The target is a DUF1161 domain-containing protein from Pseudomonas.

Target sequence: MIVAGNALAAPKACEDLKAEIEAKIQAQGVTSYTLEIISAEEAKSQDPAMIVGSCNFGRMKIIYQKNDR

Starting antibody Fv: VH: QVQLVQSGAEVKKPGSSVKVSCKASGGISDIPAISWVRQAPGQGLEWMGGITFILGTANYAQKFQGRVTITADESTSTAYMELSSLRSEDTAVYYCARFLGVKSKKGMIWGQGTMVTVSS VL: DIQMTQSPSTLSASVGDRVTITCRASRDILNWLAWYQQKPGKAPKLLIYLASSLASGVPSRFSGSGSGTEFTLTISSLQPDDFATYYCQQFEYPPKLTFGGGTKVEIK

Structure prediction before any mutation:
Amino acid sequence: MIVAGNALAAPKACEDLKAEIEAKIQAQGVTSYTLEIISAEEAKSQDPAMIVGSCNFGRMKIIYQKNDR
Amino acid sequence: QVQLVQSGAEVKKPGSSVKVSCKASGGISDIPAISWVRQAPGQGLEWMGGITFILGTANYAQKFQGRVTITADESTSTAYMELSSLRSEDTAVYYCARFLGVKSKKGMIWGQGTMVTVSS
Amino acid sequence: DIQMTQSPSTLSASVGDRVTITCRASRDILNWLAWYQQKPGKAPKLLIYLASSLASGVPSRFSGSGSGTEFTLTISSLQPDDFATYYCQQFEYPPKLTFGGGTKVEIK
């Protein structure tokens, strides 16, 4: 889950995790959504239920939003 | 309005398996995840694992890895937890719990609990 | 994995006392911590979410504070209905949860 590294801008491990998550969402048949890597600090303003991944020792979060609102 | 209703109490013999169900009344389309937590008599709350619906995958606490299987059936709005190779120390109340998100101001909703007794 | 250390494990207090329960996380969890009250034979009931936000229907004598690694639940004036066990719970993201060991509050 957590990968080593101190890089702040979308570390390779975070991008790899995002790609893995995207494949799983698409396998569920969901085609209209956004998936973003943001800092844990920025994620404080988000509902924790929208977080689908954590990487870089918890410093980065991956946020999912379904777009059919 | 969403409630989590669990299957009834079970008495099991050592070495067997138990499968507890957790049905979300009002559907699960807005439920991001279900977690399973147990509580042995006189003990604290212990997370076992959970399933993230949009991902279709389960995560397990290391202690239970290899003995627990968590699945979900979206068509029936039901999550399941199966614990195998039961021992007497698995006697506990098993809860399902669901994140509602902090912006809903409800936090987590808990099922009523399912007592599982493991005895010869 | 994140460890949650809760203290004290048991406390005795009189009606009207100010009660303070602490919870410490092994690493920074921001403000993603909840407090629950549990009475015997019942599922836990949410008291505080996001470290300091009062859940719906919870009396105002309950409050939470802290962020990062140190968190506190306070009952400003203990009432007879407050006899229970209290748990802190970390929820960095679903479905992963970690609970403190619990604090049993006994009313004299």
């Amino acid at each position: 889950m957590i990968v080593a590294g101190n890089a702040l801008a979308a570390p390779k491990a975070c991008e790899d995790l995002k790609a893995e998550i995207e494949a799983k969402i698409q396998a569920q048949g969901v085609t209209s959504y956004t998936l973003e890597i943001i800092s844990a600090e920025e994620a404080k303003s988000q509902d924790p239920a929208m977080i689908v991944g954590s990487c870089n020792f918890g410093r980065m979060k991956i946020i999912y939003q379904k777009n059919d609102r | 309005q969403v409630q989590l209703v669990q299957s009834g109490a079970e008495v099991k013999k050592p070495g067997s398996s138990v499968k507890v169900s957790c049905k979300a009344s009002g559907g699960i389309s807005d439920i991001p995840a279900i977690s399973w937590v147990r509580q042995a008599p006189g003990q604290g709350l212990e997370w076992m694992g959970g399933i993230t619906f949009i991902l279709g995958t389960a995560n397990y606490a290391q202690k239970f890895q290899g003995r627990v299987t968590i699945t979900a059936d979206e068509s029936t709005s039901t999550a399941y937890m199966e614990l195998s190779s039961l021992r007497s120390e698995d006697t506990a109340v098993y809860y399902c719990a669901r994140f509602l998100g902090v912006k809903s101001k409800k936090g987590m909703i808990w099922g009523q609990g399912t007592m599982v007794t493991v005895s010869s | 994995d994140i460890q949650m250390t809760q203290s004290p494990s048991t406390l005795s207090a009189s009606v009207g006392d100010r009660v303070t329960i602490t919870c410490r996380a092994s690493r920074d969890i921001l403000n993603w911590l909840a407090w629950y009250q549990q009475k015997p034979g019942k599922a836990p009931k949410l008291l505080i979410y996001l470290a300091s936000s009062l859940a719906s229907g919870v009396p105002s004598r309950f409050s939470g504070s802290g962020s990062g690694t140190e968190f506190t639940l306070t009952i400003s004036s203990l009432q007879p209905d407050d006899f229970a066990t209290y748990y802190c719970q970390q929820f960095e993201y679903p479905p992963k949860l970690t609970f403190g060991g619990g604090t049993k509050v006994e009313i004299k």

All structures and binding outcomes here are computed predictions, untested by experiment.

## Candidate 1

The L:Leu30Phe + L:Pro94Ile variant is predicted to bind more weakly than the starting design, our first reference. (H: and L: mark the heavy and light chains, each numbered sequentially; target residues have no prefix.) Neither design docks convincingly, so there are no contacts to explain the difference.

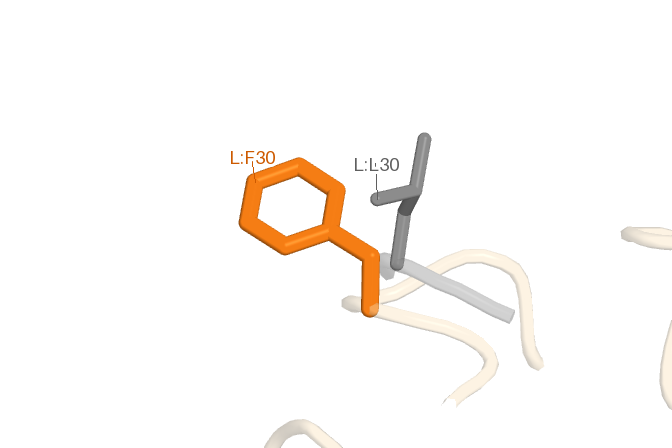
L:Leu30Phe, with the old side chain gray and the new one orange; target residues, blue in close-ups, are too distant to appear. Only one of the repeated predictions is pictured each time, with dashes for its possible hydrogen bonds; the text goes by what most predictions agree on, which may be fewer bonds.

## Candidate 2

L:Glu92Leu + L:Tyr93Asp pushes predicted binding upward and becomes the reference. CDR-L3 now has a definite seat: L:Leu92 rests on Gly58 and hydrogen-bonds to Lys61 through its backbone, while L:Asp93 hydrogen-bonds to Ser54 and forms a salt bridge with Lys61. Moving the acid along by one position may bring it nearer its polar partners, though neither mutation is tested alone.

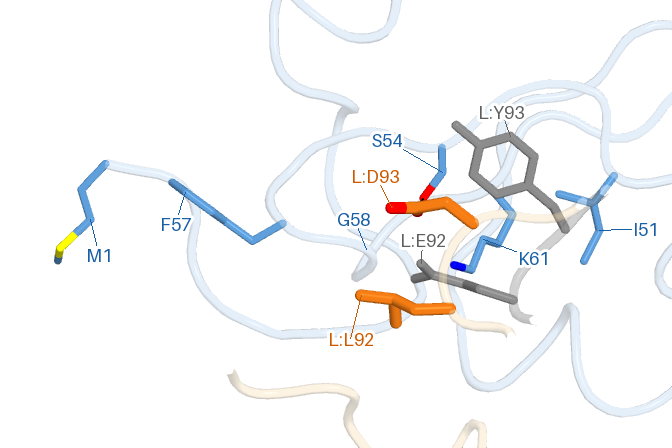
L:Glu92Leu + L:Tyr93Asp near Ser54, Gly58 and Lys61.

## Candidate 3

H:Leu100Phe + L:Leu50Thr + L:Leu92Met + L:Pro94Phe seems to hurt predicted binding, and the reference stays. The old light-chain residues supply packing: L:Leu50 on Lys44, L:Leu92 on Gly58, and L:Pro94 on Pro48 and Ile51. The candidate cannot be placed reliably, so we cannot tell which replacement matters.

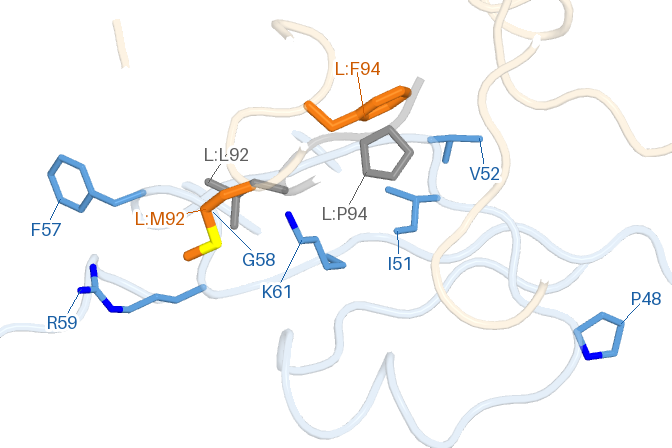
L:Leu92Met + L:Pro94Phe near Pro48, Ile51, Gly58 and Lys61.

## Candidate 4

If we apply H:Leu100Thr + H:Lys106Trp, binding is expected to go up, and both are kept. Either residue at H:100 only grazes Asp47 and Pro48. H:Lys106 has no lasting contact, whereas H:Trp106 lies against Lys44 and Pro48 and hydrogen-bonds to the Gln46 backbone. The indole, offering both a broad face and a donor, is the likelier contributor. The gain comes despite L:Asp93 losing its salt bridge to Lys61.

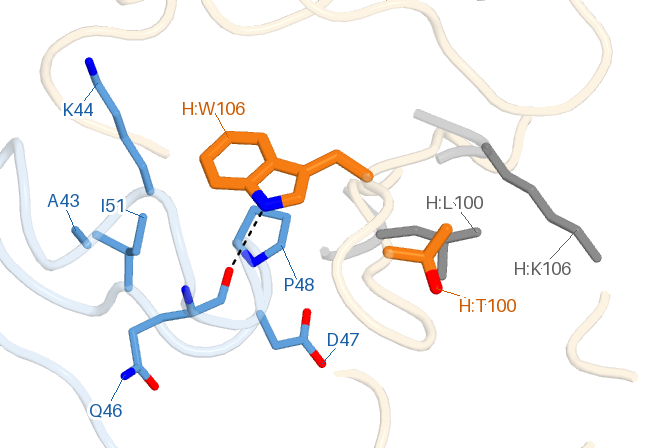
H:Leu100Thr + H:Lys106Trp beside Lys44, Gln46, Asp47 and Pro48.

## Candidate 5

For H:Leu55Glu + H:Gly101Val, modelled binding is weaker than that of the reference. H:Leu55 covers helix residues Ile21, Lys24 and Ile25; glutamate keeps the first two but brings a charge to a largely greasy patch. H:Val101 packs against Asp47 without the glycine's backbone hydrogen bond. Elsewhere, a salt bridge forms between H:Asp30 and Lys66, while that between L:Asp28 and Arg59 breaks. Either mutation could be responsible, and both are dropped.

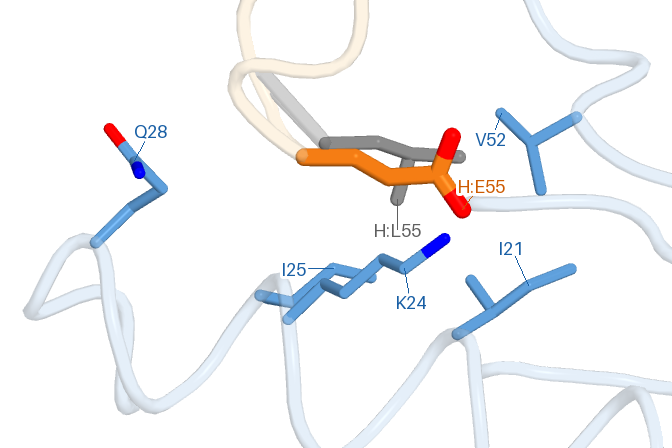
H:Leu55Glu facing Ile21, Lys24 and Ile25.

## Candidate 6

H:Gly101Phe + L:Arg27Tyr moves predicted binding essentially nowhere, so the reference stands. The phenylalanine spreads along Ser45 through Pro48 but gives up the backbone hydrogen bond to Asp47, perhaps an even trade. L:27 merely brushes Phe57 with either side chain.

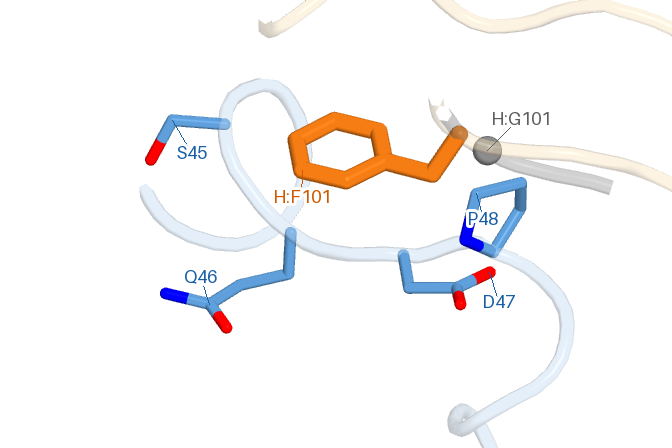
H:Gly101Phe alongside Ser45, Gln46, Asp47 and Pro48.

## Candidate 7

H:Leu55Arg + L:Leu50Val appears to hurt computed binding badly and is discarded. H:Arg55 retains Ile21 and makes a backbone hydrogen bond to Lys24, but no longer packs against Lys24 or Ile25. A positive charge among isoleucines and beside a lysine is plausibly unwelcome. L:Val50 still meets Lys44, although H:Trp106 loses its packing there and L:Trp32 leaves Ile51.

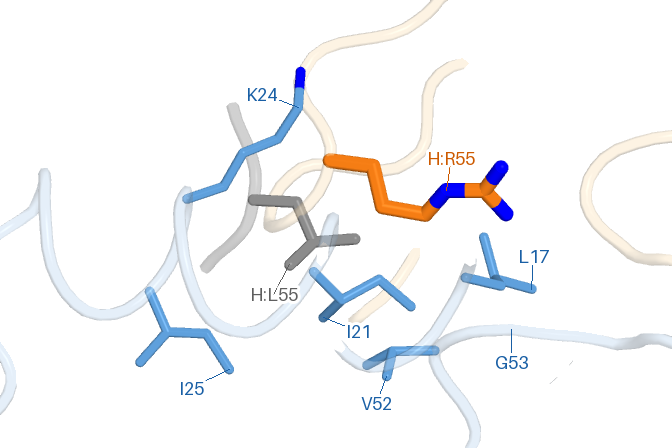
H:Leu55Arg near Ile21, Lys24, Ile25 and Val52.

## Candidate 8

With H:Pro32Arg + H:Leu55Phe + L:Leu30Val + L:Asn31Ser, binding is predicted to go down, and none is kept. H:Pro32 sits on Ala49 and Met50; arginine abandons both and scarcely reaches Gln28. H:Phe55 holds Ile21 and Lys24, L:Val30 adds Gly58, and L:Ser31 remains marginal. Lost packing, including that of H:Trp106 on Lys44, may outweigh the scattered gains.

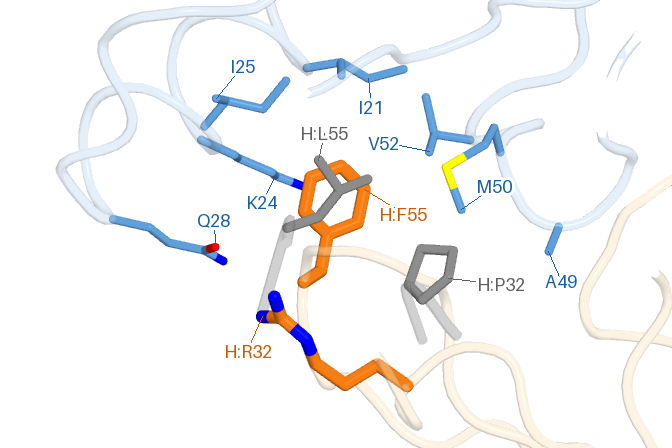
H:Pro32Arg + H:Leu55Phe near Ile21, Lys24, Gln28, Ala49 and Met50.

## Candidate 9

The H:Thr100Phe + L:Leu92Ser variant has weaker predicted binding than the reference, which stays. Even phenylalanine finds little to touch at H:100. L:Ser92 preserves the backbone hydrogen bonds to Ser54 and Lys61 but loses Gly58, and neighbouring L:Asp93 stops packing against Ser54. Serine may be too small to cover the surface that a glycine leaves open.

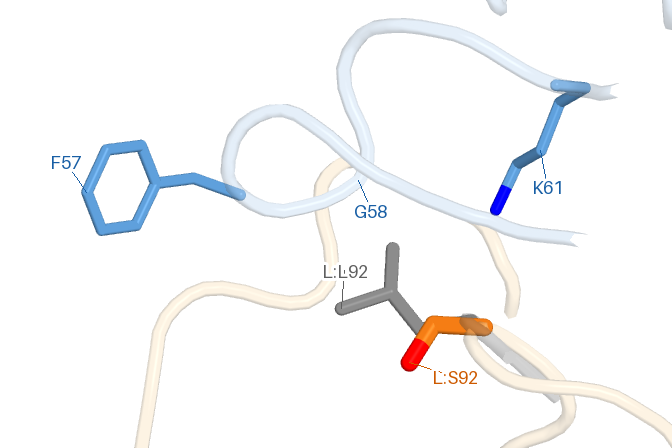
L:Leu92Ser beside Phe57, Gly58 and Lys61.

## Candidate 10

H:Pro32Tyr + H:Leu55Phe drives modelled binding sharply downward and is rejected. H:Tyr32 keeps Ala49 and Met50 and adds Tyr64, while H:Phe55 exchanges Ile25 for Val52. These contacts do not explain so large a drop; crowding by the rings or loss of proline's rigidity might.

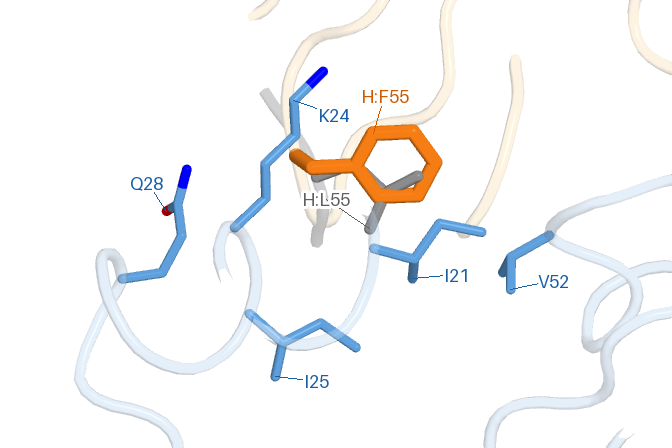
H:Leu55Phe facing Ile21, Lys24, Ile25 and Val52.

## Candidate 11

H:Thr52Ile + H:Leu55Ile + H:Phe99Trp + L:Ile29Val seems to help predicted binding, giving a new reference. H:Ile52 packs against Val52, which threonine hardly reaches, a plausible hydrophobic gain. H:Trp99 stays on Pro48 with a larger ring, and L:29 still makes no sustained contact. H:Ile55 holds Ile21 and Lys24 but releases Ile25, so that loss alone is unlikely to explain the earlier setbacks at H:55. No mutation can take sole credit.

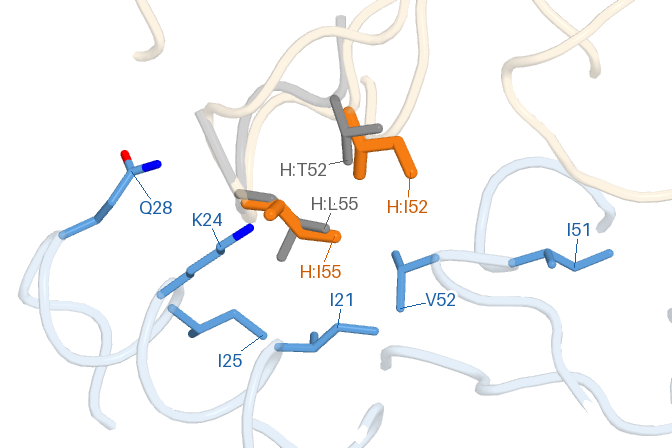
H:Thr52Ile + H:Leu55Ile near Ile21, Lys24, Ile25 and Val52.

## Candidate 12

If H:Trp106Leu + L:Trp32Ile + L:Asp93Tyr + L:Pro94Phe is applied, expected binding falls steeply, so the reference is retained. The complex no longer has a dependable arrangement. In the reference, L:Trp32 spans Ala40, Ala43, Ile51 and Lys61, H:Trp106 hydrogen-bonds to the Lys44 and Gln46 backbones, L:Asp93 engages Ser54, and L:Pro94 touches Ile51. Smaller aliphatic residues probably cannot replace the indoles, though the CDR-L3 mutations may share the blame.

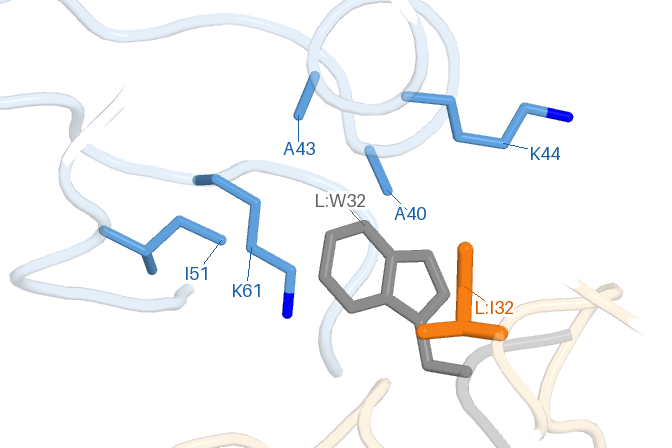
L:Trp32Ile beside Ala40, Ala43, Ile51 and Lys61.

## Candidate 13

For H:Ile31His + H:Met108Ala + L:Asn31Asp + L:Ser53Arg, predicted binding is stronger than that of the reference, and all four carry forward. L:Asp31 turns a hydrogen bond with Lys44 into a salt bridge, and L:Arg53 adds packing on the same lysine. These gains may outweigh the like charges now close together (L:Asp31 with Glu41, L:Arg53 with Lys44) and the departure of L:Pro94 from Ile51. H:His31 only skims Ala49, and H:Ala108 has no persistent contact.

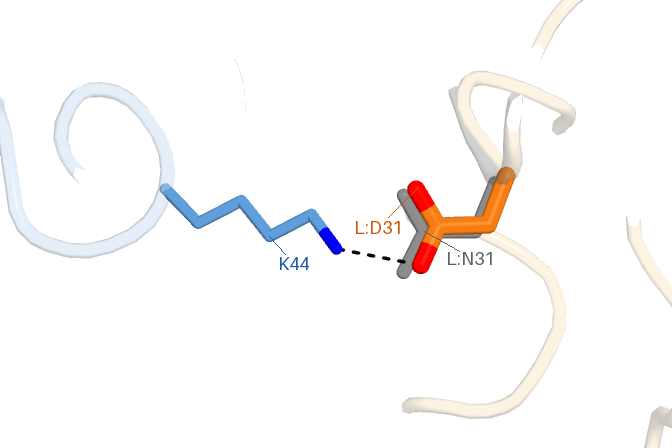
L:Asn31Asp next to Lys44.

## Candidate 14

H:Pro32Gly + H:Ile54Val leaves computed binding basically unmoved and is not adopted. Valine maintains the isoleucine's packing on Ile25 and Tyr64. Glycine nearly lets go of Ala49, suggesting that this contact contributes little.

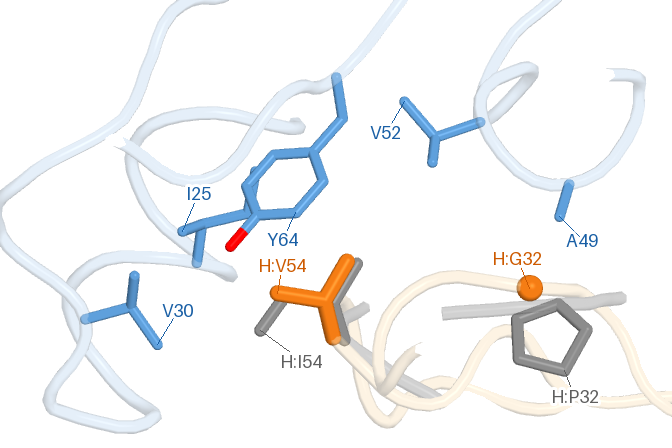
H:Pro32Gly + H:Ile54Val near Ile25, Ala49 and Tyr64.

## Candidate 15

H:Ile54Val + H:Gly56Gln seems to do nothing for predicted binding, and the reference holds. Valine again covers Ile25 and Tyr64. H:Gln56 gains packing on Gln28 while H:Ile55 loses a contact it makes with Val52 in the reference, and the two effects may cancel.

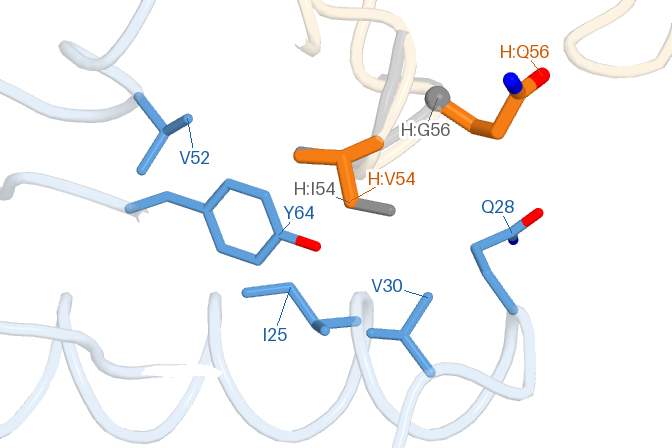
H:Ile54Val + H:Gly56Gln near Ile25, Gln28, Val52 and Tyr64.

## What the predictions favor

Candidate 13 is the best design overall, with far better predicted binding than the start. It accumulates the mutations of candidates 2, 4, 11 and 13.

Final sequence: VH: QVQLVQSGAEVKKPGSSVKVSCKASGGISDHPAISWVRQAPGQGLEWMGGIIFIIGTANYAQKFQGRVTITADESTSTAYMELSSLRSEDTAVYYCARWTGVKSKWGAIWGQGTMVTVSS VL: DIQMTQSPSTLSASVGDRVTITCRASRDVLDWLAWYQQKPGKAPKLLIYLASRLASGVPSRFSGSGSGTEFTLTISSLQPDDFATYYCQQFLDPPKLTFGGGTKVEIK

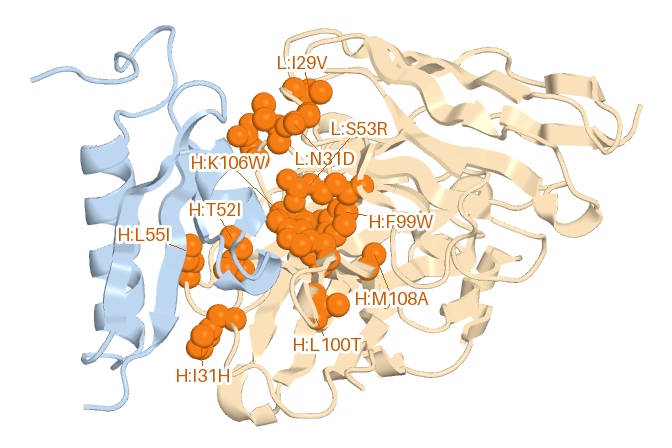
The final complex, with the target pale blue, the binder pale orange and side chains that differ from the start as orange spheres.

The predictions favor broad aromatic faces around Ala40 through Ile51: tryptophans at L:32, H:99 and H:106, the last also hydrogen-bonding to the target backbone. On the patch of Ile21, Ile25, Val52 and Tyr64, they favor branched aliphatic residues at H:52, H:54 and H:55. Isoleucine suits all three, and valine is tolerated at H:54.

In CDR-L3, the favored pairing is L:Leu92 over Gly58 with L:Asp93 hydrogen-bonded to Ser54. Aspartates at L:28 and L:31 complement Arg59 and Lys44, while H:Thr57 and the H:Gly101 backbone add hydrogen bonds to Lys24 and Asp47.

The predictions argue against charged or aromatic residues at H:55, bulky ones at H:32, serine at L:92, large hydrophobic replacements for L:Pro94, and shrinking the tryptophans at L:32 and H:106. Each warning is an inference from mutations made in combination. Extra packing at H:56 or H:101 brings no evident predicted benefit when existing contacts are lost in exchange.